# Minibinder variants against the CRISPR protein Cmr5

The starting design was an 84-residue minibinder that rested its second and third helices on a largely helical surface of Cmr5, a CRISPR type III-B/RAMP module-associated protein from Cyclobacteriaceae.

Target sequence, possibly a single domain: MNKRIEQMIPLAFSAVEESQGLVENGAISKQYNGYIASFGASVVLSGMLMSLIYNHRNSTDQHRVRSEKDKSPLFRALFQVVKQYRNDTASQSGDLLAYYQACTDKRLLKSQIMDAAVAIKLVVRTFKLVD

Starting design: PTMLEALQELARMAARLEPVEDIFAQIRTTFRAIPPGASEEVLLRFTRATKLVVAAQDAGSDGERERILGELAAEAEENIRLIQ

This is the structural model for those sequences.
């Protein structure tokens, strides 16, 4: 495990606990475990921008497949880990997609988002997974 | 609980071979007990403890799981030593 992921794990514990709708009654839906894995694969296959766009659109009822959960709690946690790791208190971006689009060093940010996803995946595994 | 108390419970549970799910709950309790400004080494050892519980969950045999839980107990004891 690289050093950035290790530094992100404590941040991921906080972000997962703090993201409204992610932890419910001490448990996390198994679907969120799947969504974080699918996000990682999507970035490899389709690139960061398209992956963020797709997952952002799935946060609305009009674009969500009927059986899918709202993904926004997961992506709020991801955004929190990345912002906190970067110590970025000045950004006005409201979500990770907007943050990525505004970023000038997209290569570094992509790497940090991927490491944050790994950290969140590990933390999610520490919860009881339901459904 | 204090961080010391949480780590002591984590070490005890690992040494007693408690169910992995219960040890994961103690990992989360231990994280919540880490004070602001904890050293990098304290945080890295907590991360290693978390990785060991994941490895125990993924173990292919009871013997391997028990060996990994023994390593977890040792890791928690080292973290206790660091914070005293």
């Amino acid at each position: 495990m690289n050093k950035r992921i290790e530094q992100m794990i404590p941040l991921a514990f906080s972000a997962v606990e703090e993201s409204q709708g992610l932890v419910e009654n001490g448990a996390i839906s198994k679907q969120y475990n799947g969504y974080i894995a699918s996000f990682g694969a999507s970035v490899v296959l389709s690139g960061m921008l398209m992956s963020l766009i797709y997952n952002h659109r799935n946060s609305t009822d009009q674009h969500r497949v009927r059986s899918e959960k709202d993904k926004s709690p997961l992506f709020r946690a991801l955004f929190q880990v990345v912002k906190q790791y970067r110590n970025d208190t000045a950004s006005q971006s409201g979500d990770l997609l907007a943050y990525y689009q505004a970023c000038t060093d997209k290569r570094l940010l992509k790497s940090q988002i991927m490491d944050a996803a790994v950290a969140i995946k590990l933390v999610v595994r520490t919860f009881k997974l339901v459904d | 609980p204090t961080m010391l108390e949480a780590l002591q419970e984590l070490a005890r549970m690992a040494a007693r071979l408690e169910p992995v799910e219960d040890i994961f709950a103690q990992i989360r309790t231990t994280f919540r007990a880490i004070p602001p400004g904890a050293s990098e080494e304290v945080l890295l050892r907590f991360t290693r403890a978390t990785k060991l519980v994941v490895a125990a969950q993924d173990a292919g045999s009871d013997g391997e799981r028990e060996r990994i839980l023994g390593e977890l107990a040792a890791e928690a004891e080292e973290n206790i030593r660091l914070i005293q």

Binder residues I27, F31, L43, F46 and T50 covered a hydrophobic patch formed by the target's P10, F13 and L122. Around it, the binder's R32, E40 and D58 formed salt bridges with the target's E17, K3 and R125, respectively. All structures and binding effects described here were inferred by computation, not observed in experiments. Each design was compared with its parent, the best design up to that point.

## 1. L44K

Binder L44, in helix 3, lay against the target's E6. Mutation to lysine was predicted to weaken binding. No reliable pose emerged, leaving it unclear why a positive charge near a glutamate did not help.

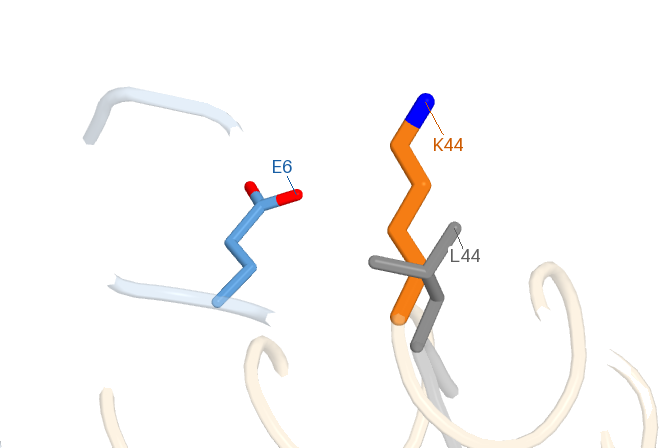
L44K beside target E6, with the old side chain in gray, the new one in orange and the target in blue. Dashes in these pictures mark polar contacts in a single prediction; the text follows the consensus of the predictions, so the two can differ.

## 2. Q57V

Valine replaced binder Q57, which hydrogen-bonded to the target's R125. The mutation was computed to be unfavorable. The pose was uncertain, but valine's side chain cannot accept a hydrogen bond, which may explain the cost.

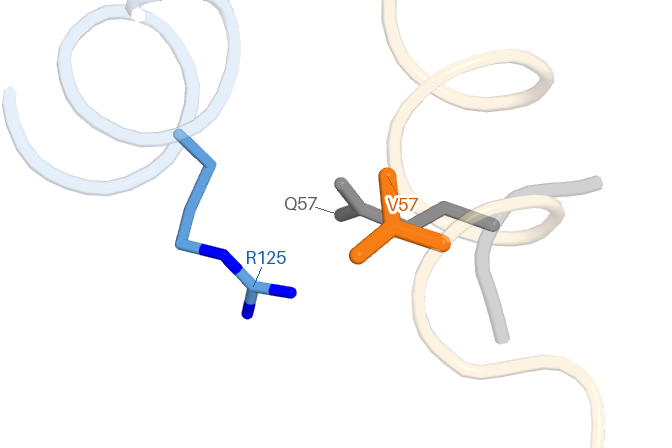
Q57V with target R125.

## 3. F24W

In helix 2, binder F24 touched the target's T126. Enlarging it to tryptophan was predicted to weaken binding greatly. The binder could not be placed with confidence, so a poor fit for the larger ring was only a possibility.

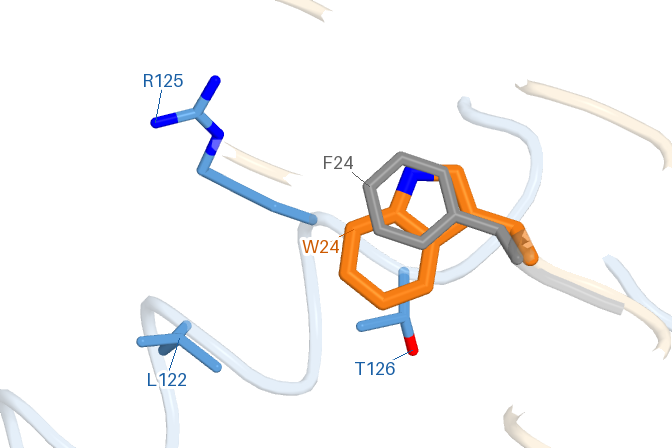
F24W laid onto the parent's pose, with target L122, R125 and T126.

## 4. R28Y

Binder R28 hydrogen-bonded to the backbone of target T126 and leaned on F127. Tyrosine in its place was computed to be highly unfavorable. There was no dependable pose, though a rigid ring seemed unlikely to reproduce arginine's flexible reach to the backbone.

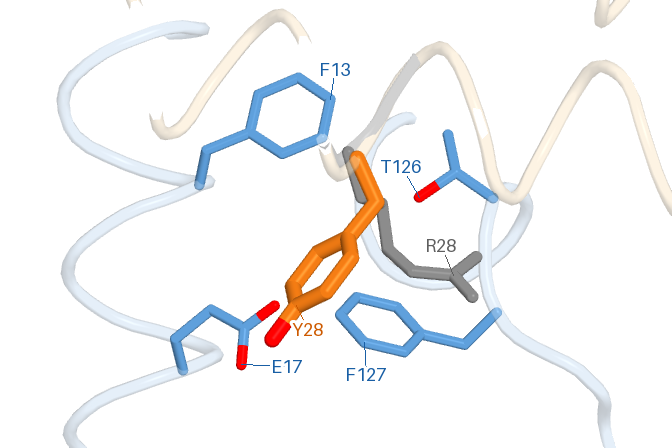
R28Y laid onto the parent's pose, with target F13, E17, T126 and F127.

## 5. D58N

This mutation neutralized binder D58, a salt-bridge partner of the target's R125. Predicted binding weakened sharply, and the pose became uncertain. Because asparagine is nearly the same shape as aspartate, the lost charge was the likely cause.

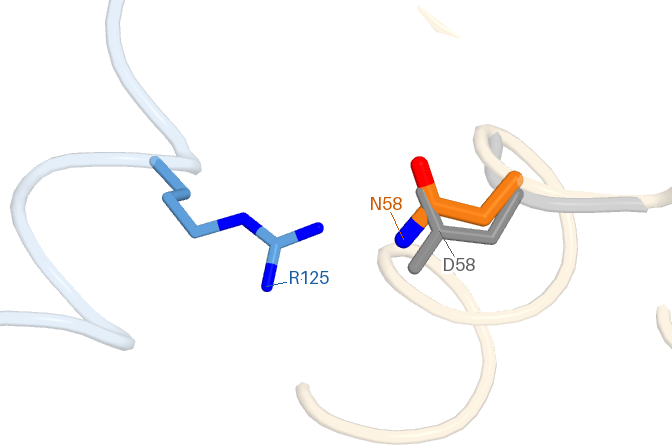
D58N with target R125.

## 6. T47F

Binder T47 sat against the target's E6 and I9. Phenylalanine here was computed to be very unfavorable. No trustworthy pose resulted; the ring may have been too bulky for the space between the helices.

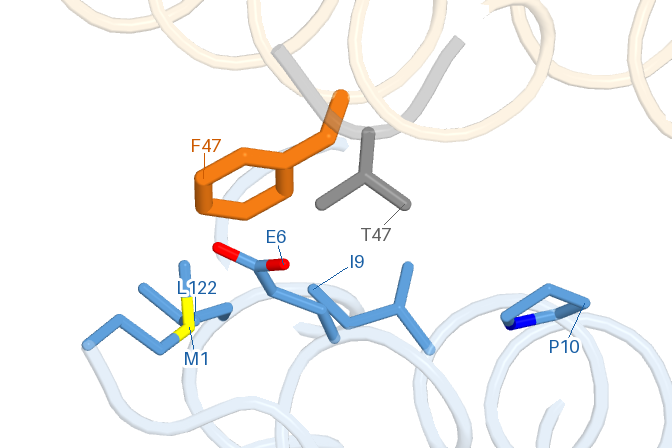
T47F with target M1, E6, I9, P10 and L122.

## 7. F24K

Lysine replaced binder F24, whose ring rested on the target's T126. The mutation was predicted to strengthen binding greatly, and this design became the parent.

K24 hydrogen-bonded to the backbone of target R125 and F127 while lying along T126 and F127. Carbonyls at the end of a helix often lack partners, so a long side chain tipped with a positive donor probably suited this spot. Elsewhere, binder V54 gained contact with target R125, and binder Q57 lost its hydrogen bond to it.

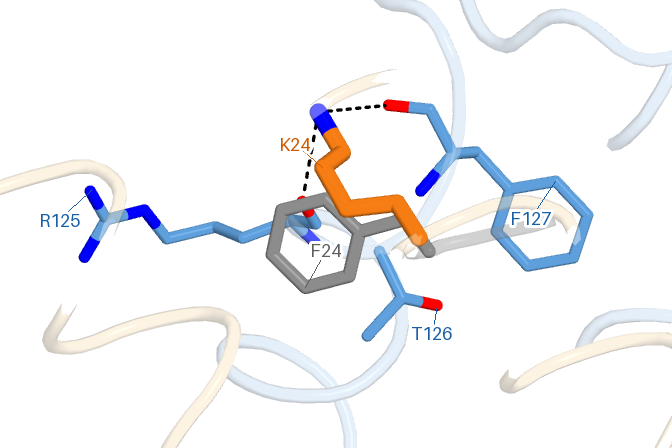
F24K with target R125, T126 and F127.

## 8. R45H

Binder R45, in helix 3, had no lasting contact with the target. Histidine left predicted binding about the same and was not kept. It made no steady contact either, consistent with a position outside the interface.

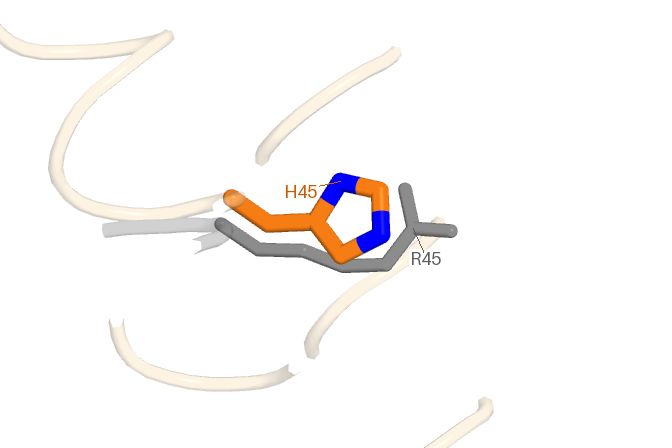
R45H, with no target residue close enough to draw.

## 9. Q57D

In the parent, binder Q57 only grazed the target's R125. Aspartate was computed to be favorable and was carried forward.

D57 formed a salt bridge with target R125, alongside binder D58. Charge pairing apparently served better than neutral glutamine or hydrophobic valine, even though binder K24 lost its hydrogen bond to the backbone of target F127.

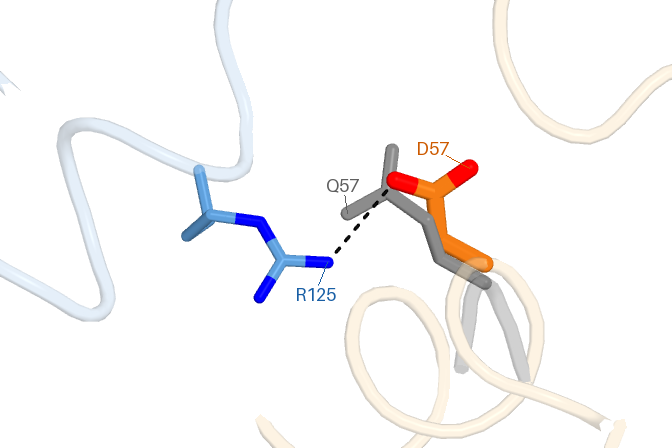
Q57D with target R125.

## 10. R28M

Methionine replaced binder R28, which bonded to the target's T126 backbone and touched F127. A large weakening of binding was predicted. M28 contacted target F13 and F127 but made no hydrogen bond, and binder T50 lost contact with target L122. Together with R28Y, this suggested that hydrophobic contact could not replace arginine's backbone bond or charge.

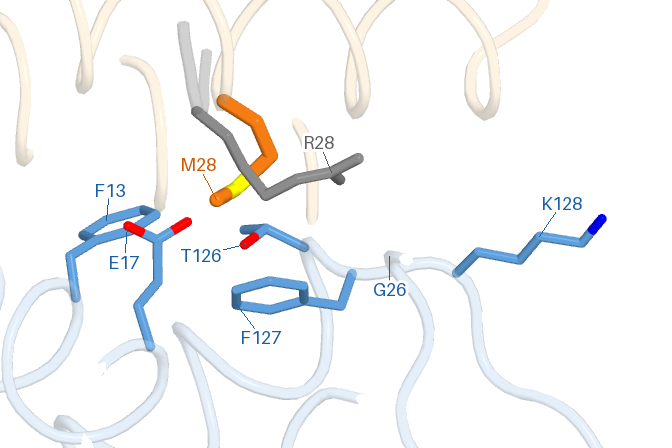
R28M with target F13, E17, G26, T126, F127 and K128.

## 11. Q8R

Binder Q8, in helix 1, made no consistent target contact. Arginine was computed to be roughly neutral, and the parent was retained. The new side chain likewise found no partner, presumably being too far from the interface.

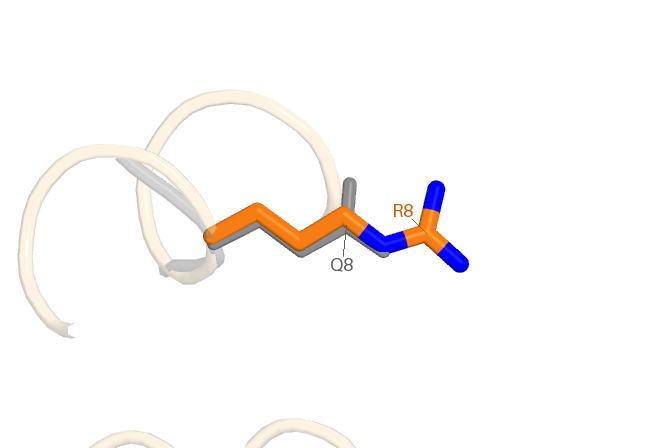
Q8R, with no target residue near enough to show.

## 12. K24T

Binder K24 hydrogen-bonded to the target's R125 backbone and lay against T126. Shortening it to threonine was predicted to weaken binding markedly. T24 still touched T126 but lacked the backbone bond, and binder T50 lost contact with target L122. Threonine's hydroxyl probably could not reach as far as lysine's amine.

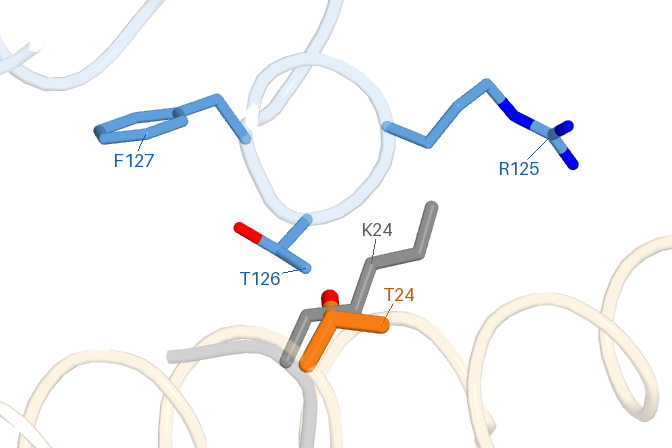
K24T with target R125, T126 and F127.

## 13. F46G

Glycine removed the ring of binder F46, which met the target's F13. This was computed to be unfavorable. G46 had no steady target contact, so lost aromatic packing was a likely cause, perhaps compounded by glycine's tendency to loosen helices.

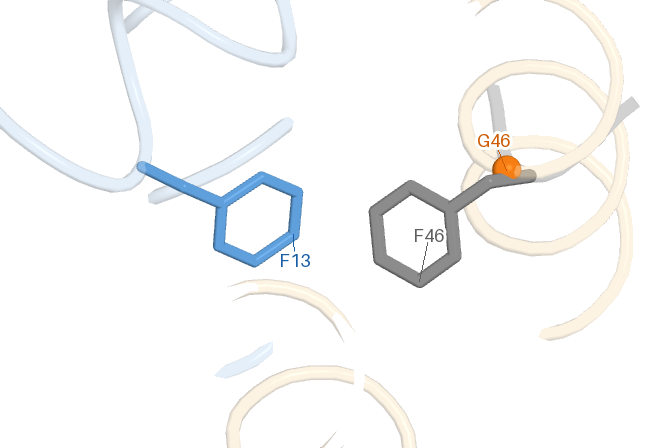
F46G with target F13.

## 14. K24L

Leucine took the place of binder K24, which engaged the target's R125 backbone and T126. The computed effect was strongly unfavorable. L24 retained only the T126 contact. Phenylalanine and threonine had made that contact too, pointing to lysine's charged, hydrogen-bonding tip as its advantage.

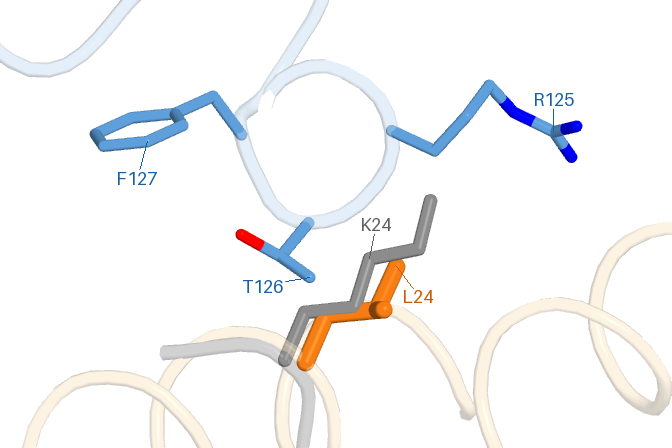
K24L with target R125, T126 and F127.

## 15. T47S

In the parent, binder T47 hydrogen-bonded to the target's E6 backbone and touched E6 and I9. Trimming it to serine was predicted to strengthen binding, making this design the parent.

S47 kept the same contacts, so these alone did not explain the gain. Binder E40 gained a hydrogen bond to target Q7, binder K24 settled against target R125 despite their like charges, and binder T50 lost contact with target L122. Removing a methyl group may have let the helices seat differently, in keeping with the poor prediction for bulky phenylalanine.

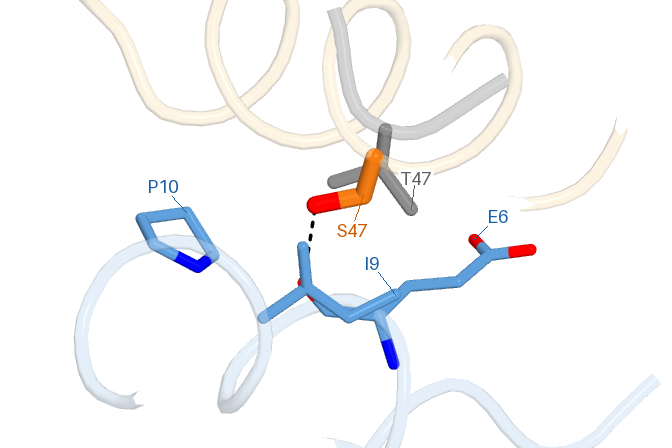
T47S with target E6, I9 and P10.

## 16. R48Y

Binder R48 formed a salt bridge with the target's E6. With tyrosine there, predicted binding barely changed, and the mutation was not adopted. Y48 made no lasting target contact. The bridge appeared dispensable, perhaps because binder K51 also paired with E6 in the parent.

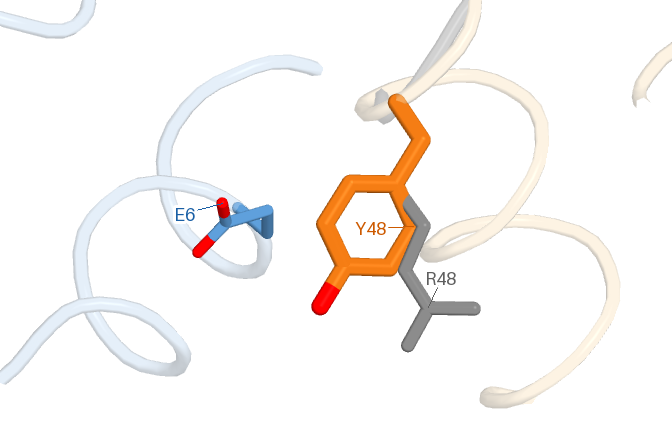
R48Y with target E6.

## 17. T50V

Valine replaced binder T50, which sat on the target's I9 and F13. The swap was computed to be about neutral and was not carried forward. V50 touched the same residues, while binder R28 lost its packing against target T126. Shape seemed to matter more here than the hydroxyl.

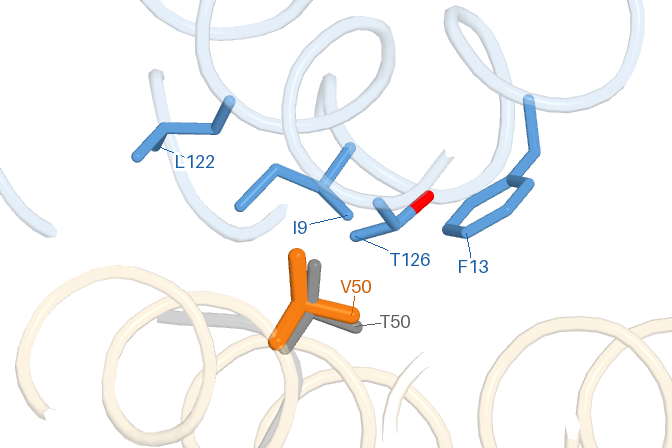
T50V with target I9, F13, L122 and T126.

## 18. L44Q

Binder L44 rested against the target's E6 and Q7. Glutamine was predicted to leave binding essentially unchanged, so the parent stood. Q44 hydrogen-bonded to target E6, plausibly making up for the lost packing.

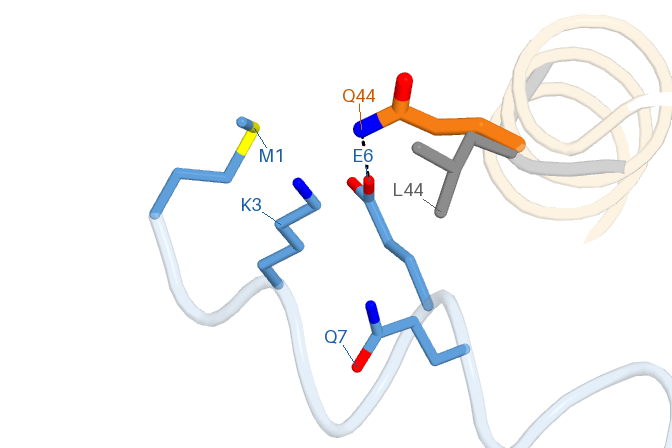
L44Q with target M1, K3, E6 and Q7.

## The best design

The best design was design 15, which combined F24K, Q57D and T47S. It had a confidently modelled interface and was predicted to bind far better than the start.

Final sequence: PTMLEALQELARMAARLEPVEDIKAQIRTTFRAIPPGASEEVLLRFSRATKLVVAADDAGSDGERERILGELAAEAEENIRLIQ

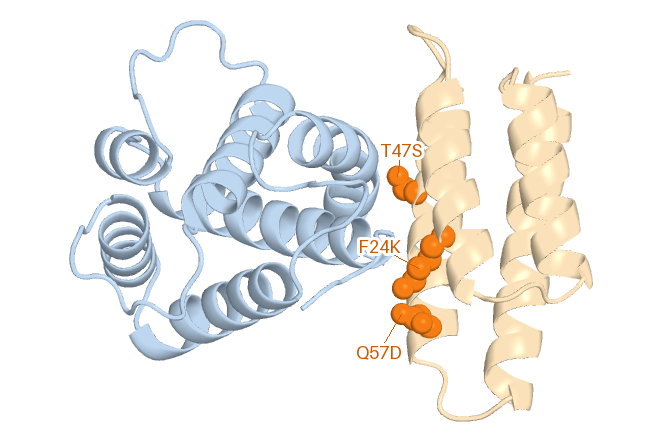
The final complex, with the target in pale blue, the binder in pale orange and the side chains changed from the start as orange spheres.

## What Cmr5 wants from a binder

The predictions favored long, positive hydrogen-bond donors at binder positions 24 and 28, reaching the target's backbone at R125 and T126. They also favored acidic residues at binder positions 57 and 58, paired with the side chain of target R125.

In the modelled core, binder I27, F31, L43 and F46 covered target P10 and F13, although only F46 was tested. Position 47 did best with a small serine. The binder's R32, E40 and K51 supplied polar contacts whose value went untested.

Changes to avoid, by these predictions, were aromatic, hydrophobic or short residues at binder position 24, tyrosine or methionine at 28, lysine at 44, glycine at 46, bulk at 47, valine at 57 and loss of charge at 58. The substitutions tried at 8, 45, 48 and 50, and glutamine at 44, made little computed difference.